Reshaping a nanobody against a phage helix-turn-helix protein

The starting design is a 123-residue nanobody, and the predictions give it no settled way of sitting on its target, a helix-turn-helix DNA binding domain protein from Caudoviricetes. Everything said here about structure and binding is computed, not measured.

The target sequence is: MATAQHDLIEAKLPSGVTLRAFVAQRRRRGAGWRSIANELNDATGVYTSHTTLRRWFGSSEPKAVTDMNRAVSA

The starting nanobody is: QVQLVESGGGLVQAGGSLRLSCAASGFTFSLNPMGWYRQAPGKEREFVAAIFRSGSLTYYADSVKGRFTISRDNAKNTVYLQMNSLKPEDTAVYYCAVKLIRGSGSPEAHIYWGQGTQVTVSS

This is the structural model for those sequences.
């Protein structure tokens, strides 16, 4: 179930770009959760914490990707 | 009011390059993300690339990543799509678009499209 916060962020993204797809693409490239949150906050003007993003999308990731991204996140 | 005018399309051989432009007016260009989309005959319009406000953040469809580059010039209210290593499957009408939010308490988005510019890639 999408939250109002999630829906507002998606409304501010370009048409055809879902929040899940945006996050997944960045994560595949090794971006940390904090970096992605900063990019989204700047890009959309809607605040979302890195812990919120990790809560929304982190549980569906392969273990190897998660370990790599944790090592580069600060 | 909102106007988006694409240009730069044409016929090109596979492996070639084209640069598309989209001139924008009728909204605050520098505060809004812009996108490029394409529609091949008999297919649904699909996302190609997006560029966010100041141009420091971009997002690409996997099918074009590494070959296409989106950029913007906020002083000229123009967004560009540099298309390299073109393939016949890139043949489509290319559109630029902007999503604008209307209504102060409700996230209602309205999408404004340009007229499109034809890109044809021959084998």
């Amino acid at each position: 179930m999408a939250t109002a916060q999630h829906d507002l962020i998606e409304a501010k993204l370009p048409s055809g770009v879902t929040l899940r797809a945006f996050v997944a693409q960045r994560r595949r490239r090794g971006a940390g959760w904090r970096s992605i949150a900063n990019e989204l906050n700047d890009a959309t003007g809607v605040y979302t914490s890195h812990t919120t993003l990790r809560r929304w999308f982190g549980s569906s990731e392969p273990k190897a990707v998660t370990d790599m991204n944790r090592a580069v996140s600060a | 009011q909102v106007q988006l005018v694409e240009s730069g399309g044409g016929l090109v051989q596979a492996g070639g390059s084209l640069r598309l432009s989209c001139a924008a007016s009728g909204f605050t260009f520098s505060l809004n993300p812009m996108g490029w989309y394409r529609q091949a005959p008999g297919k649904e319009r699909e996302f190609v690339a997006a560029i966010f406000r100041s141009g420091s953040l971009t997002y690409y469809a996997d099918s074009v990543k590494g070959r296409f580059t989106i950029s913007r010039d906020n002083a000229k209210n123009t967004v560009y799509l540099q298309m390299n290593s073109l393939k016949p499957e890139d043949t489509a009408v290319y559109y630029c678009a902007v999503k604008l939010i209307r209504g102060s308490g409700s996230p209602e988005a309205h999408i404004y499209w340009g007229q499109g510019t034809q890109v044809t890639v021959s084998s």

Residues are numbered sequentially along each chain, without an antibody numbering scheme. Every change is made in the nanobody, and each design is compared with its parent, the best design so far.

What happens with F to V at position 52 and L to I at position 57, both in CDR2, plus A to G at position 109 in CDR3? None of the old residues has a dependable contact. The combination is predicted to impair binding. It has no settled pose either, so contacts cannot explain the result, and the start remains the parent.

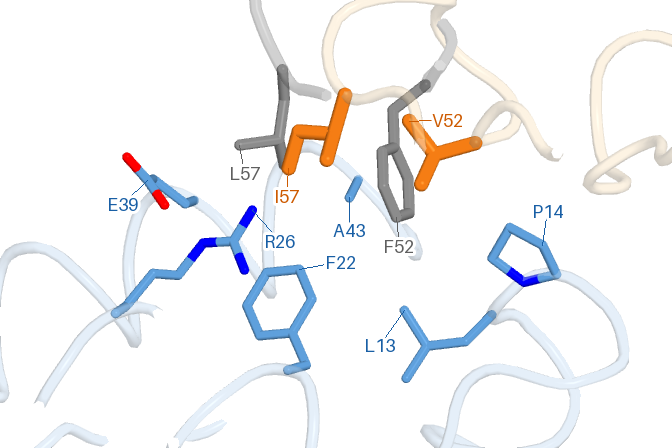
F to V at 52 and L to I at 57 near target L13, P14, F22, R26, E39 and A43, with old side chains gray, new ones orange and target residues blue. Here and below, any dashes link polar atoms that lie close in one sampled model; only those that persist from model to model count as bonds in the text.

How about Y to N at position 59 in CDR2, with K to V at position 99 in CDR3? Neither old residue has a known partner on the target. Predicted binding is impaired. The pair gives up an aromatic ring and a positive charge, but the placement stays too uncertain to say which matters.

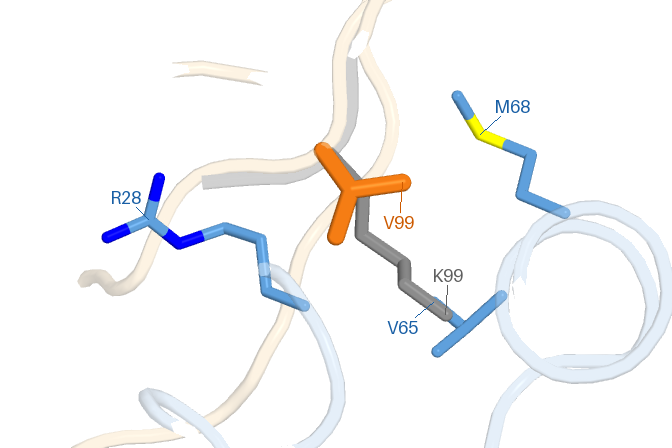
K to V at 99 near target R28, V65 and M68, with the old binder laid onto the new pose.

What of the CDR2 neighbors, F to L at position 52 and R to H at position 53? Their contacts in the parent are unknown. This design is also predicted to impair binding. Both side chains get shorter, and no reliable interface emerges.

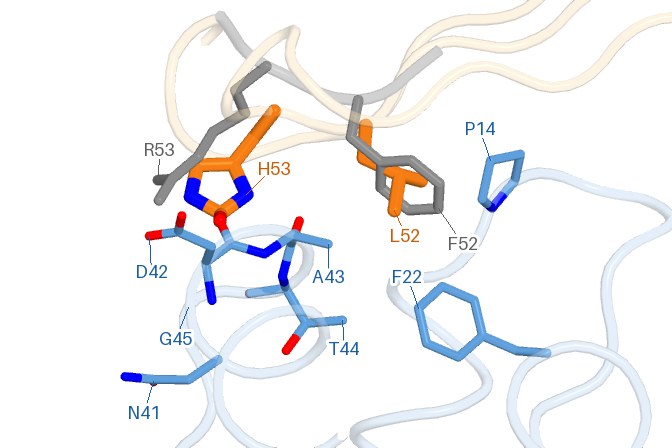
F to L at 52 and R to H at 53 near target P14, F22 and N41 to G45.

Does it matter if F to L at position 52 comes instead with P to M at position 33 in CDR1 and A to G at position 109? Again, the old residues have no established contacts. Binding is predicted to be impaired, and the nanobody still finds no consistent position. The effect cannot be assigned to any one change.

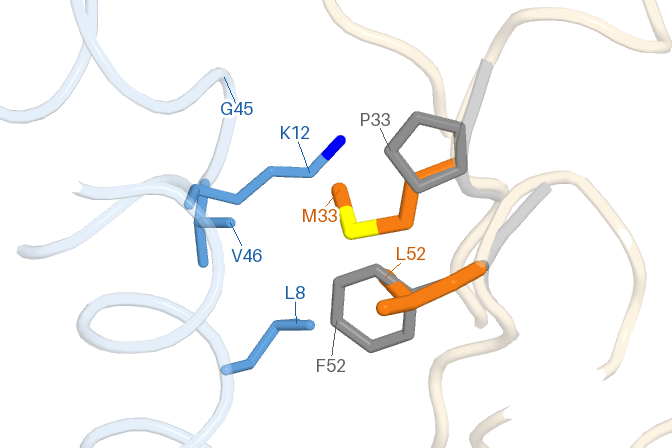
F to L at 52 and P to M at 33 near target L8, K12, G45 and V46, with the old binder laid onto the new pose.

What does F to Y at position 52 do alone? It keeps the ring, which has no defined partner in the parent, and adds a hydroxyl. Even this modest change is predicted to impair binding. The position may dislike added polarity or length, though there is no trustworthy pose to check that against.

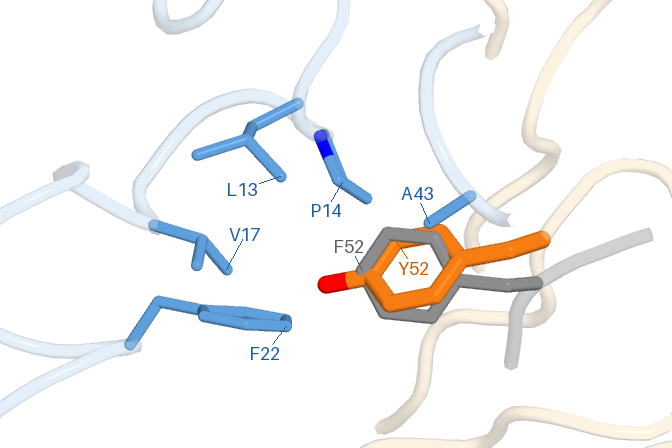
F to Y at 52 near target L13, P14, V17, F22 and A43.

And P to G at position 33, F to L at position 52 and Y to L at position 59? These replace three rigid rings, none with a known contact. The prediction is impaired binding, with the pose still unresolved. Added flexibility could be a cost, but the changes cannot be separated.

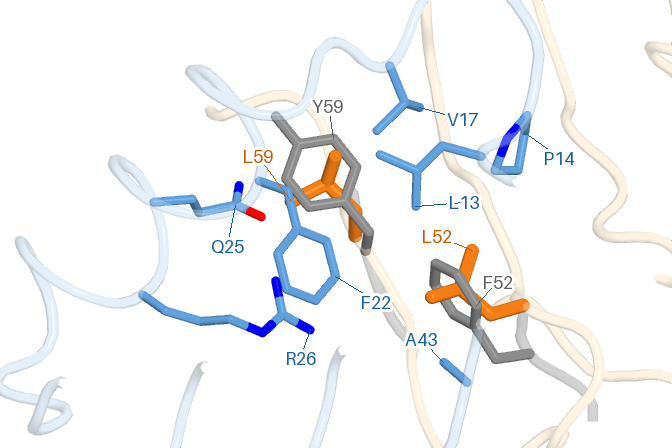
F to L at 52 and Y to L at 59 near target L13, P14, V17, F22, Q25, R26 and A43.

What comes of K to L at position 99? This trades a charged side chain with no assigned partner for a hydrophobic one. It is predicted to impair binding and yields no dependable pose. As the only change, it suggests that the lysine offers something leucine lacks.

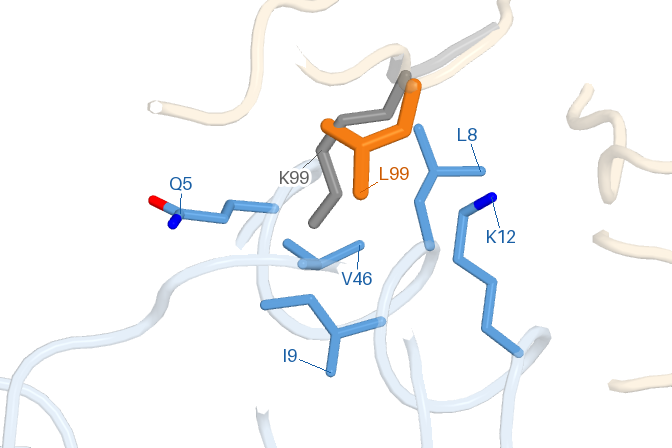
K to L at 99 near target Q5, L8, I9, K12 and V46.

How does L to I at position 57 fare by itself? The leucine has no reliable contact, and isoleucine differs only in where it branches. The change is predicted to improve binding, and this design becomes the parent. The nanobody now takes a definite pose, with I57 against target F22, E39 and A43. Branching nearer the backbone may steady CDR2 or fit this helical surface better. The earlier design containing I57 presumably suffered from its accompanying changes at 52 and 109, singly or together.

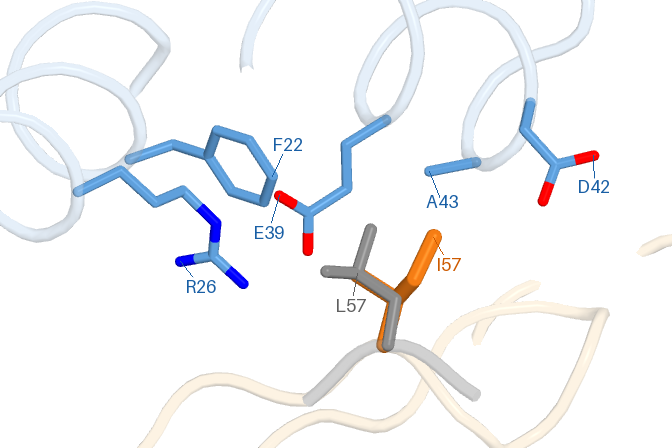
L to I at 57 near target F22, R26, E39, D42 and A43.

What follows from P to M at position 33, A to I at position 50 and S to Y at position 104? The nanobody's P33 and A50 both rest on P14 in a target loop, while S104 in CDR3 has no lasting contact. Together the changes are predicted to improve binding, and all three carry forward.

M33 touches target P14 and reaches A43, I50 stays on P14, and Y104 has no regular partner in this design. The pose shifts as well. The nanobody's F52 gains packing against target E39 and D42, and its R53 hydrogen bonds to the backbone of target N41. Meanwhile, framework residues Y37 and F47 let go of target S15 and V17, respectively. The larger hydrophobic side chains may reseat CDR2 against the helix, though no single change can take the credit.

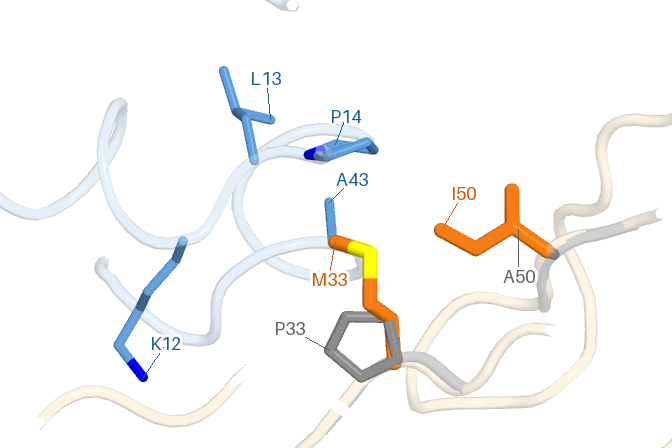
P to M at 33 and A to I at 50 near target K12, L13, P14 and A43, with the old binder laid onto the new pose.

What about S to P at position 54? This CDR2 serine hydrogen bonds to target D42 through both its backbone and its side chain. The change is predicted to impair binding severely, and the defined pose disappears. Proline has neither a backbone NH nor a hydroxyl to offer the aspartate, and it may also distort the turn.

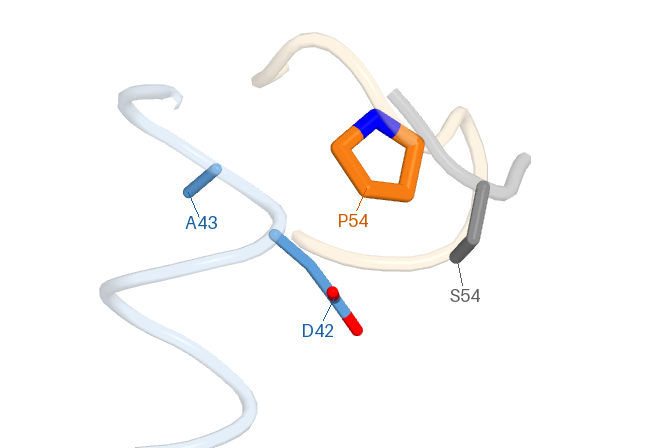
S to P at 54 near target D42 and A43.

How does the interface respond to F to M at position 52? The phenylalanine lies against target E39, D42 and A43. Predicted binding is greatly impaired, with no consistent placement left. Methionine is hydrophobic too, so the flat, rigid ring probably matters. Since tyrosine also fared worse in the starting design, the preference seems to be for phenylalanine itself.

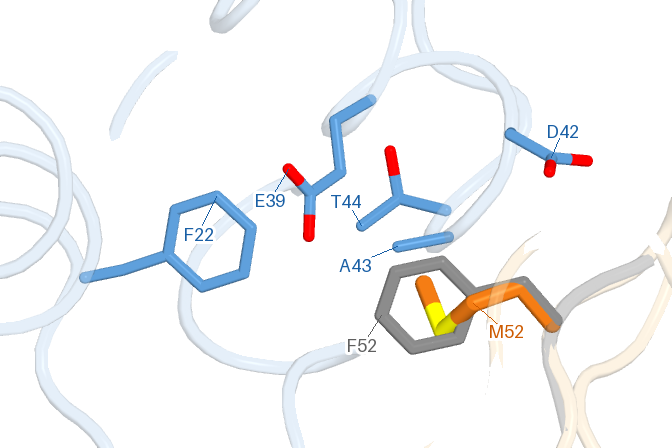
F to M at 52 near target F22, E39 and D42 to T44, with the variant laid onto the earlier design's pose.

What is the effect of I to V at position 101? This CDR3 isoleucine packs against A11 and K12 in the target's first helix. The change is predicted to improve binding, giving a new parent. Valine keeps the same partners, so the contacts do not explain the gain, although a smaller side chain may sit more comfortably there.

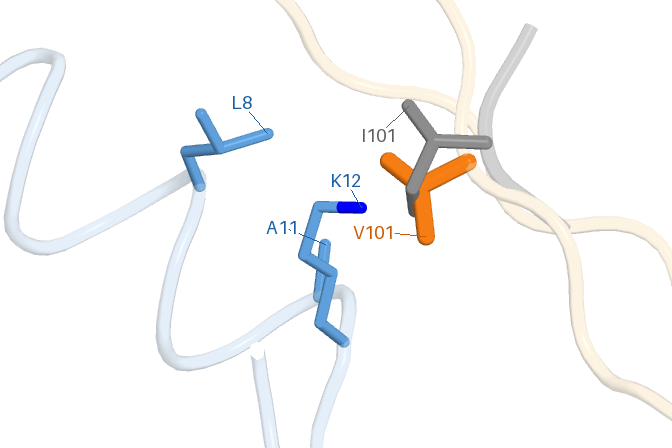
I to V at 101 near target L8, A11 and K12.

What does K to N at position 99 bring? In this parent, the lysine hydrogen bonds to the backbone of target A11 and L13. A large impairment of binding is predicted, and the pose becomes uncertain. Backbone carbonyls at the end of a helix welcome a positive charge. Asparagine can donate hydrogen bonds, but it is neutral and probably too short.

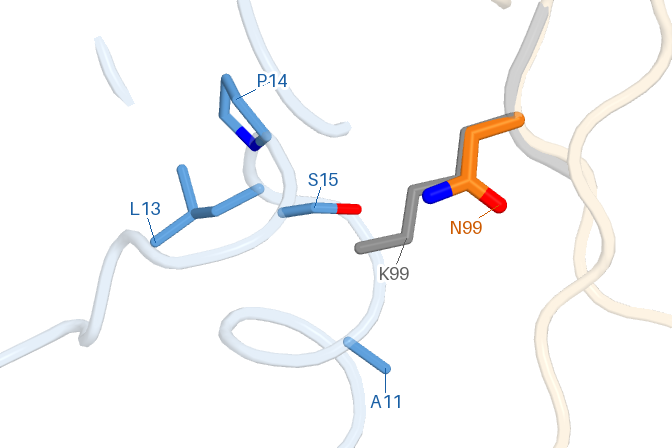
K to N at 99 near target A11 and L13 to S15, with the variant laid onto the earlier design's pose.

What if F to D at position 52 is paired with S to D at position 56? The nanobody's F52 covers target E39, D42 and A43, while S56 only grazes D42. The pair is predicted to impair binding sharply and leaves no clear pose. Putting two negative charges beside an acidic patch likely causes repulsion, on top of losing the ring.

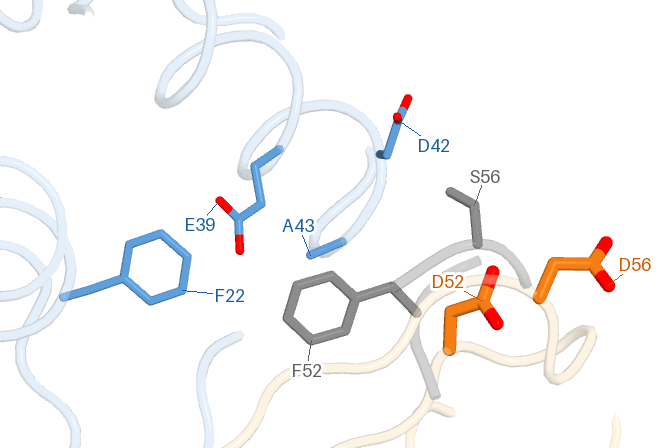
F to D at 52 and S to D at 56 near target F22, E39, D42 and A43.

How about R to K at position 102? This CDR3 arginine makes no persistent contact with the target. Predicted binding is essentially unchanged, and the parent stays. The lysine finds no partner either, as might be expected for a swap that keeps the charge away from the interface.

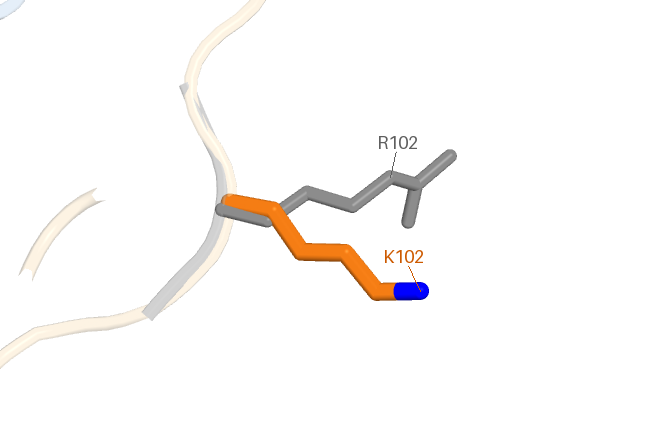
R to K at 102, with no target residue close enough to draw.

Where do R to Y at position 53 and Y to W at position 59 lead? The nanobody's R53 hydrogen bonds to the backbone of target N41 and D42 and packs against D42 and G45, while its Y59 hydrogen bonds to target R26 and E39. Binding is predicted to be heavily impaired, and the pose is lost. Tyrosine lacks arginine's charge at this helix end, and tryptophan lacks tyrosine's hydroxyl. Either loss could be responsible.

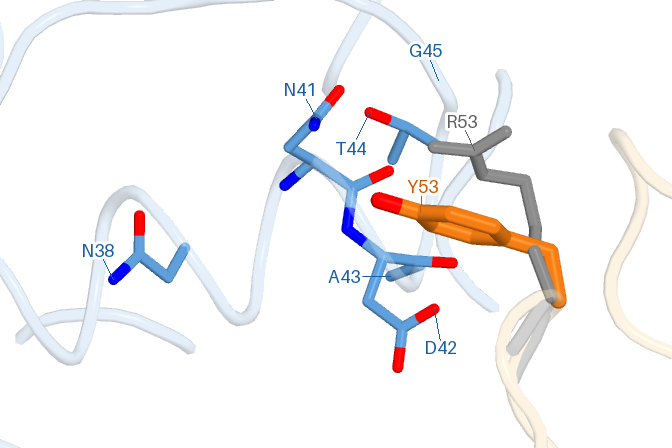
R to Y at 53 near target N38 and N41 to G45, with the variant laid onto the earlier design's pose.

What happens with K to Y at position 99? The lysine's partners are still the backbone of target A11 and L13. This is predicted to impair binding badly, with no stable placement. Tyrosine has length and a donor group but no charge. Taken with leucine and asparagine, it suggests that this site needs a slender, positive side chain.

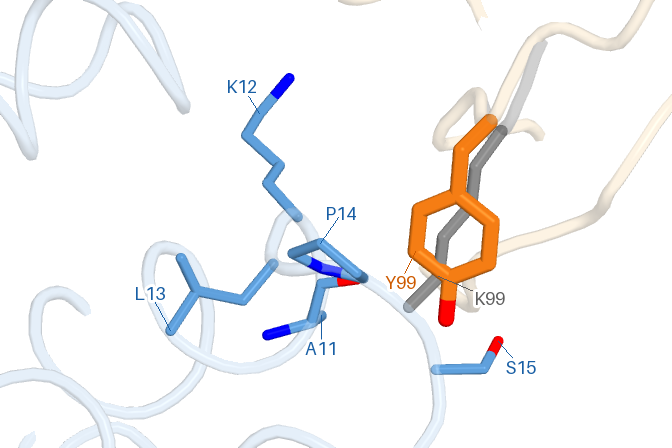
K to Y at 99 near target A11 to S15, with the variant laid onto the earlier design's pose.

What of R to Y at position 53, I to H at position 57 and Y to H at position 59? The arginine holds the helix end around target N41 and D42, the isoleucine packs on E39 and D42, and the tyrosine bonds to R26 and E39. The predicted impairment of binding is again large, and no pose holds. Much of the CDR2 contact surface is altered at once, so the cause cannot be narrowed down.

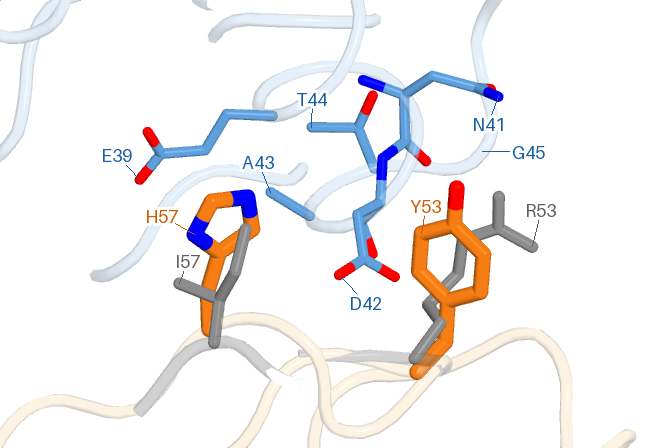
R to Y at 53 and I to H at 57 near target E39 and N41 to G45, with the variant laid onto the earlier design's pose.

And L to D at position 31 in CDR1, with I to V at position 111 in CDR3? The leucine has no steady partner, and the isoleucine just brushes target S15. The pair is predicted to improve binding and is kept. D31 makes no regular contact, V111 still only brushes S15, and the nanobody's R53 loses a hydrogen bond from its backbone to target D42. The contacts do not account for the gain.

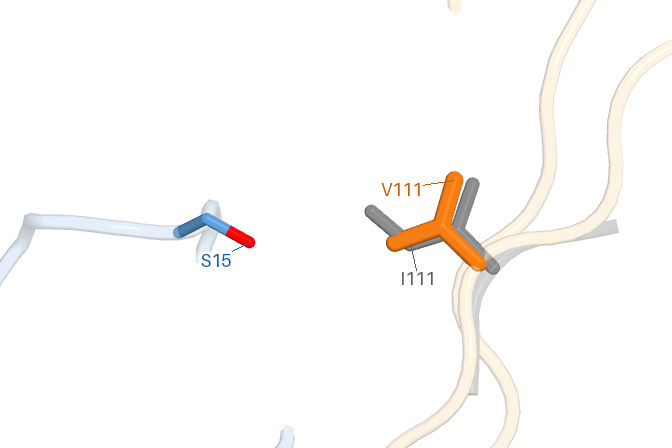
I to V at 111 near target S15.

That design is the best overall, with a confidently modelled interface and predicted binding far better than the start's. It carries D31, M33, I50, I57, V101, Y104 and V111.

Its sequence is: QVQLVESGGGLVQAGGSLRLSCAASGFTFSDNMMGWYRQAPGKEREFVAIIFRSGSITYYADSVKGRFTISRDNAKNTVYLQMNSLKPEDTAVYYCAVKLVRGYGSPEAHVYWGQGTQVTVSS

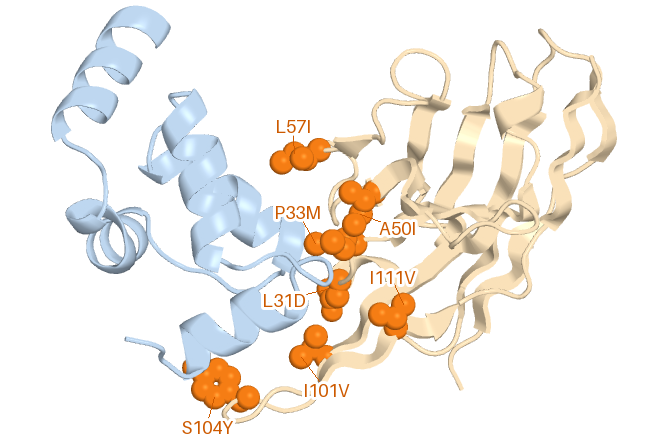
The whole final complex, with the target pale blue, the nanobody pale orange and side chains that differ from the start as orange spheres.

The predictions favor a binder that holds two helix ends on this target. Around target E39 to A43, CDR2 supplies phenylalanine at 52 and isoleucine at 57 for packing, serines at 54 and 56 to hydrogen bond with D42, arginine at 53 for the backbone of N41 and D42, and tyrosine at 59 to bond with R26 and E39. Methionine at 33 spans target P14 and A43.

On the target's first helix, the models favor lysine at nanobody position 99 for the backbone of A11 and L13, and a small branched valine at 101 against A11 and K12. In the final design, the nanobody's Y104 also packs on target A4 and L8, and its P107 on D7, L8 and A11, though neither is tested alone.

The predictions argue against replacing F52 or K99, putting proline at 54, or adding acidic side chains to CDR2 beside target E39 and D42. R53 and Y59 also look worth keeping, although they are only ever changed alongside other residues.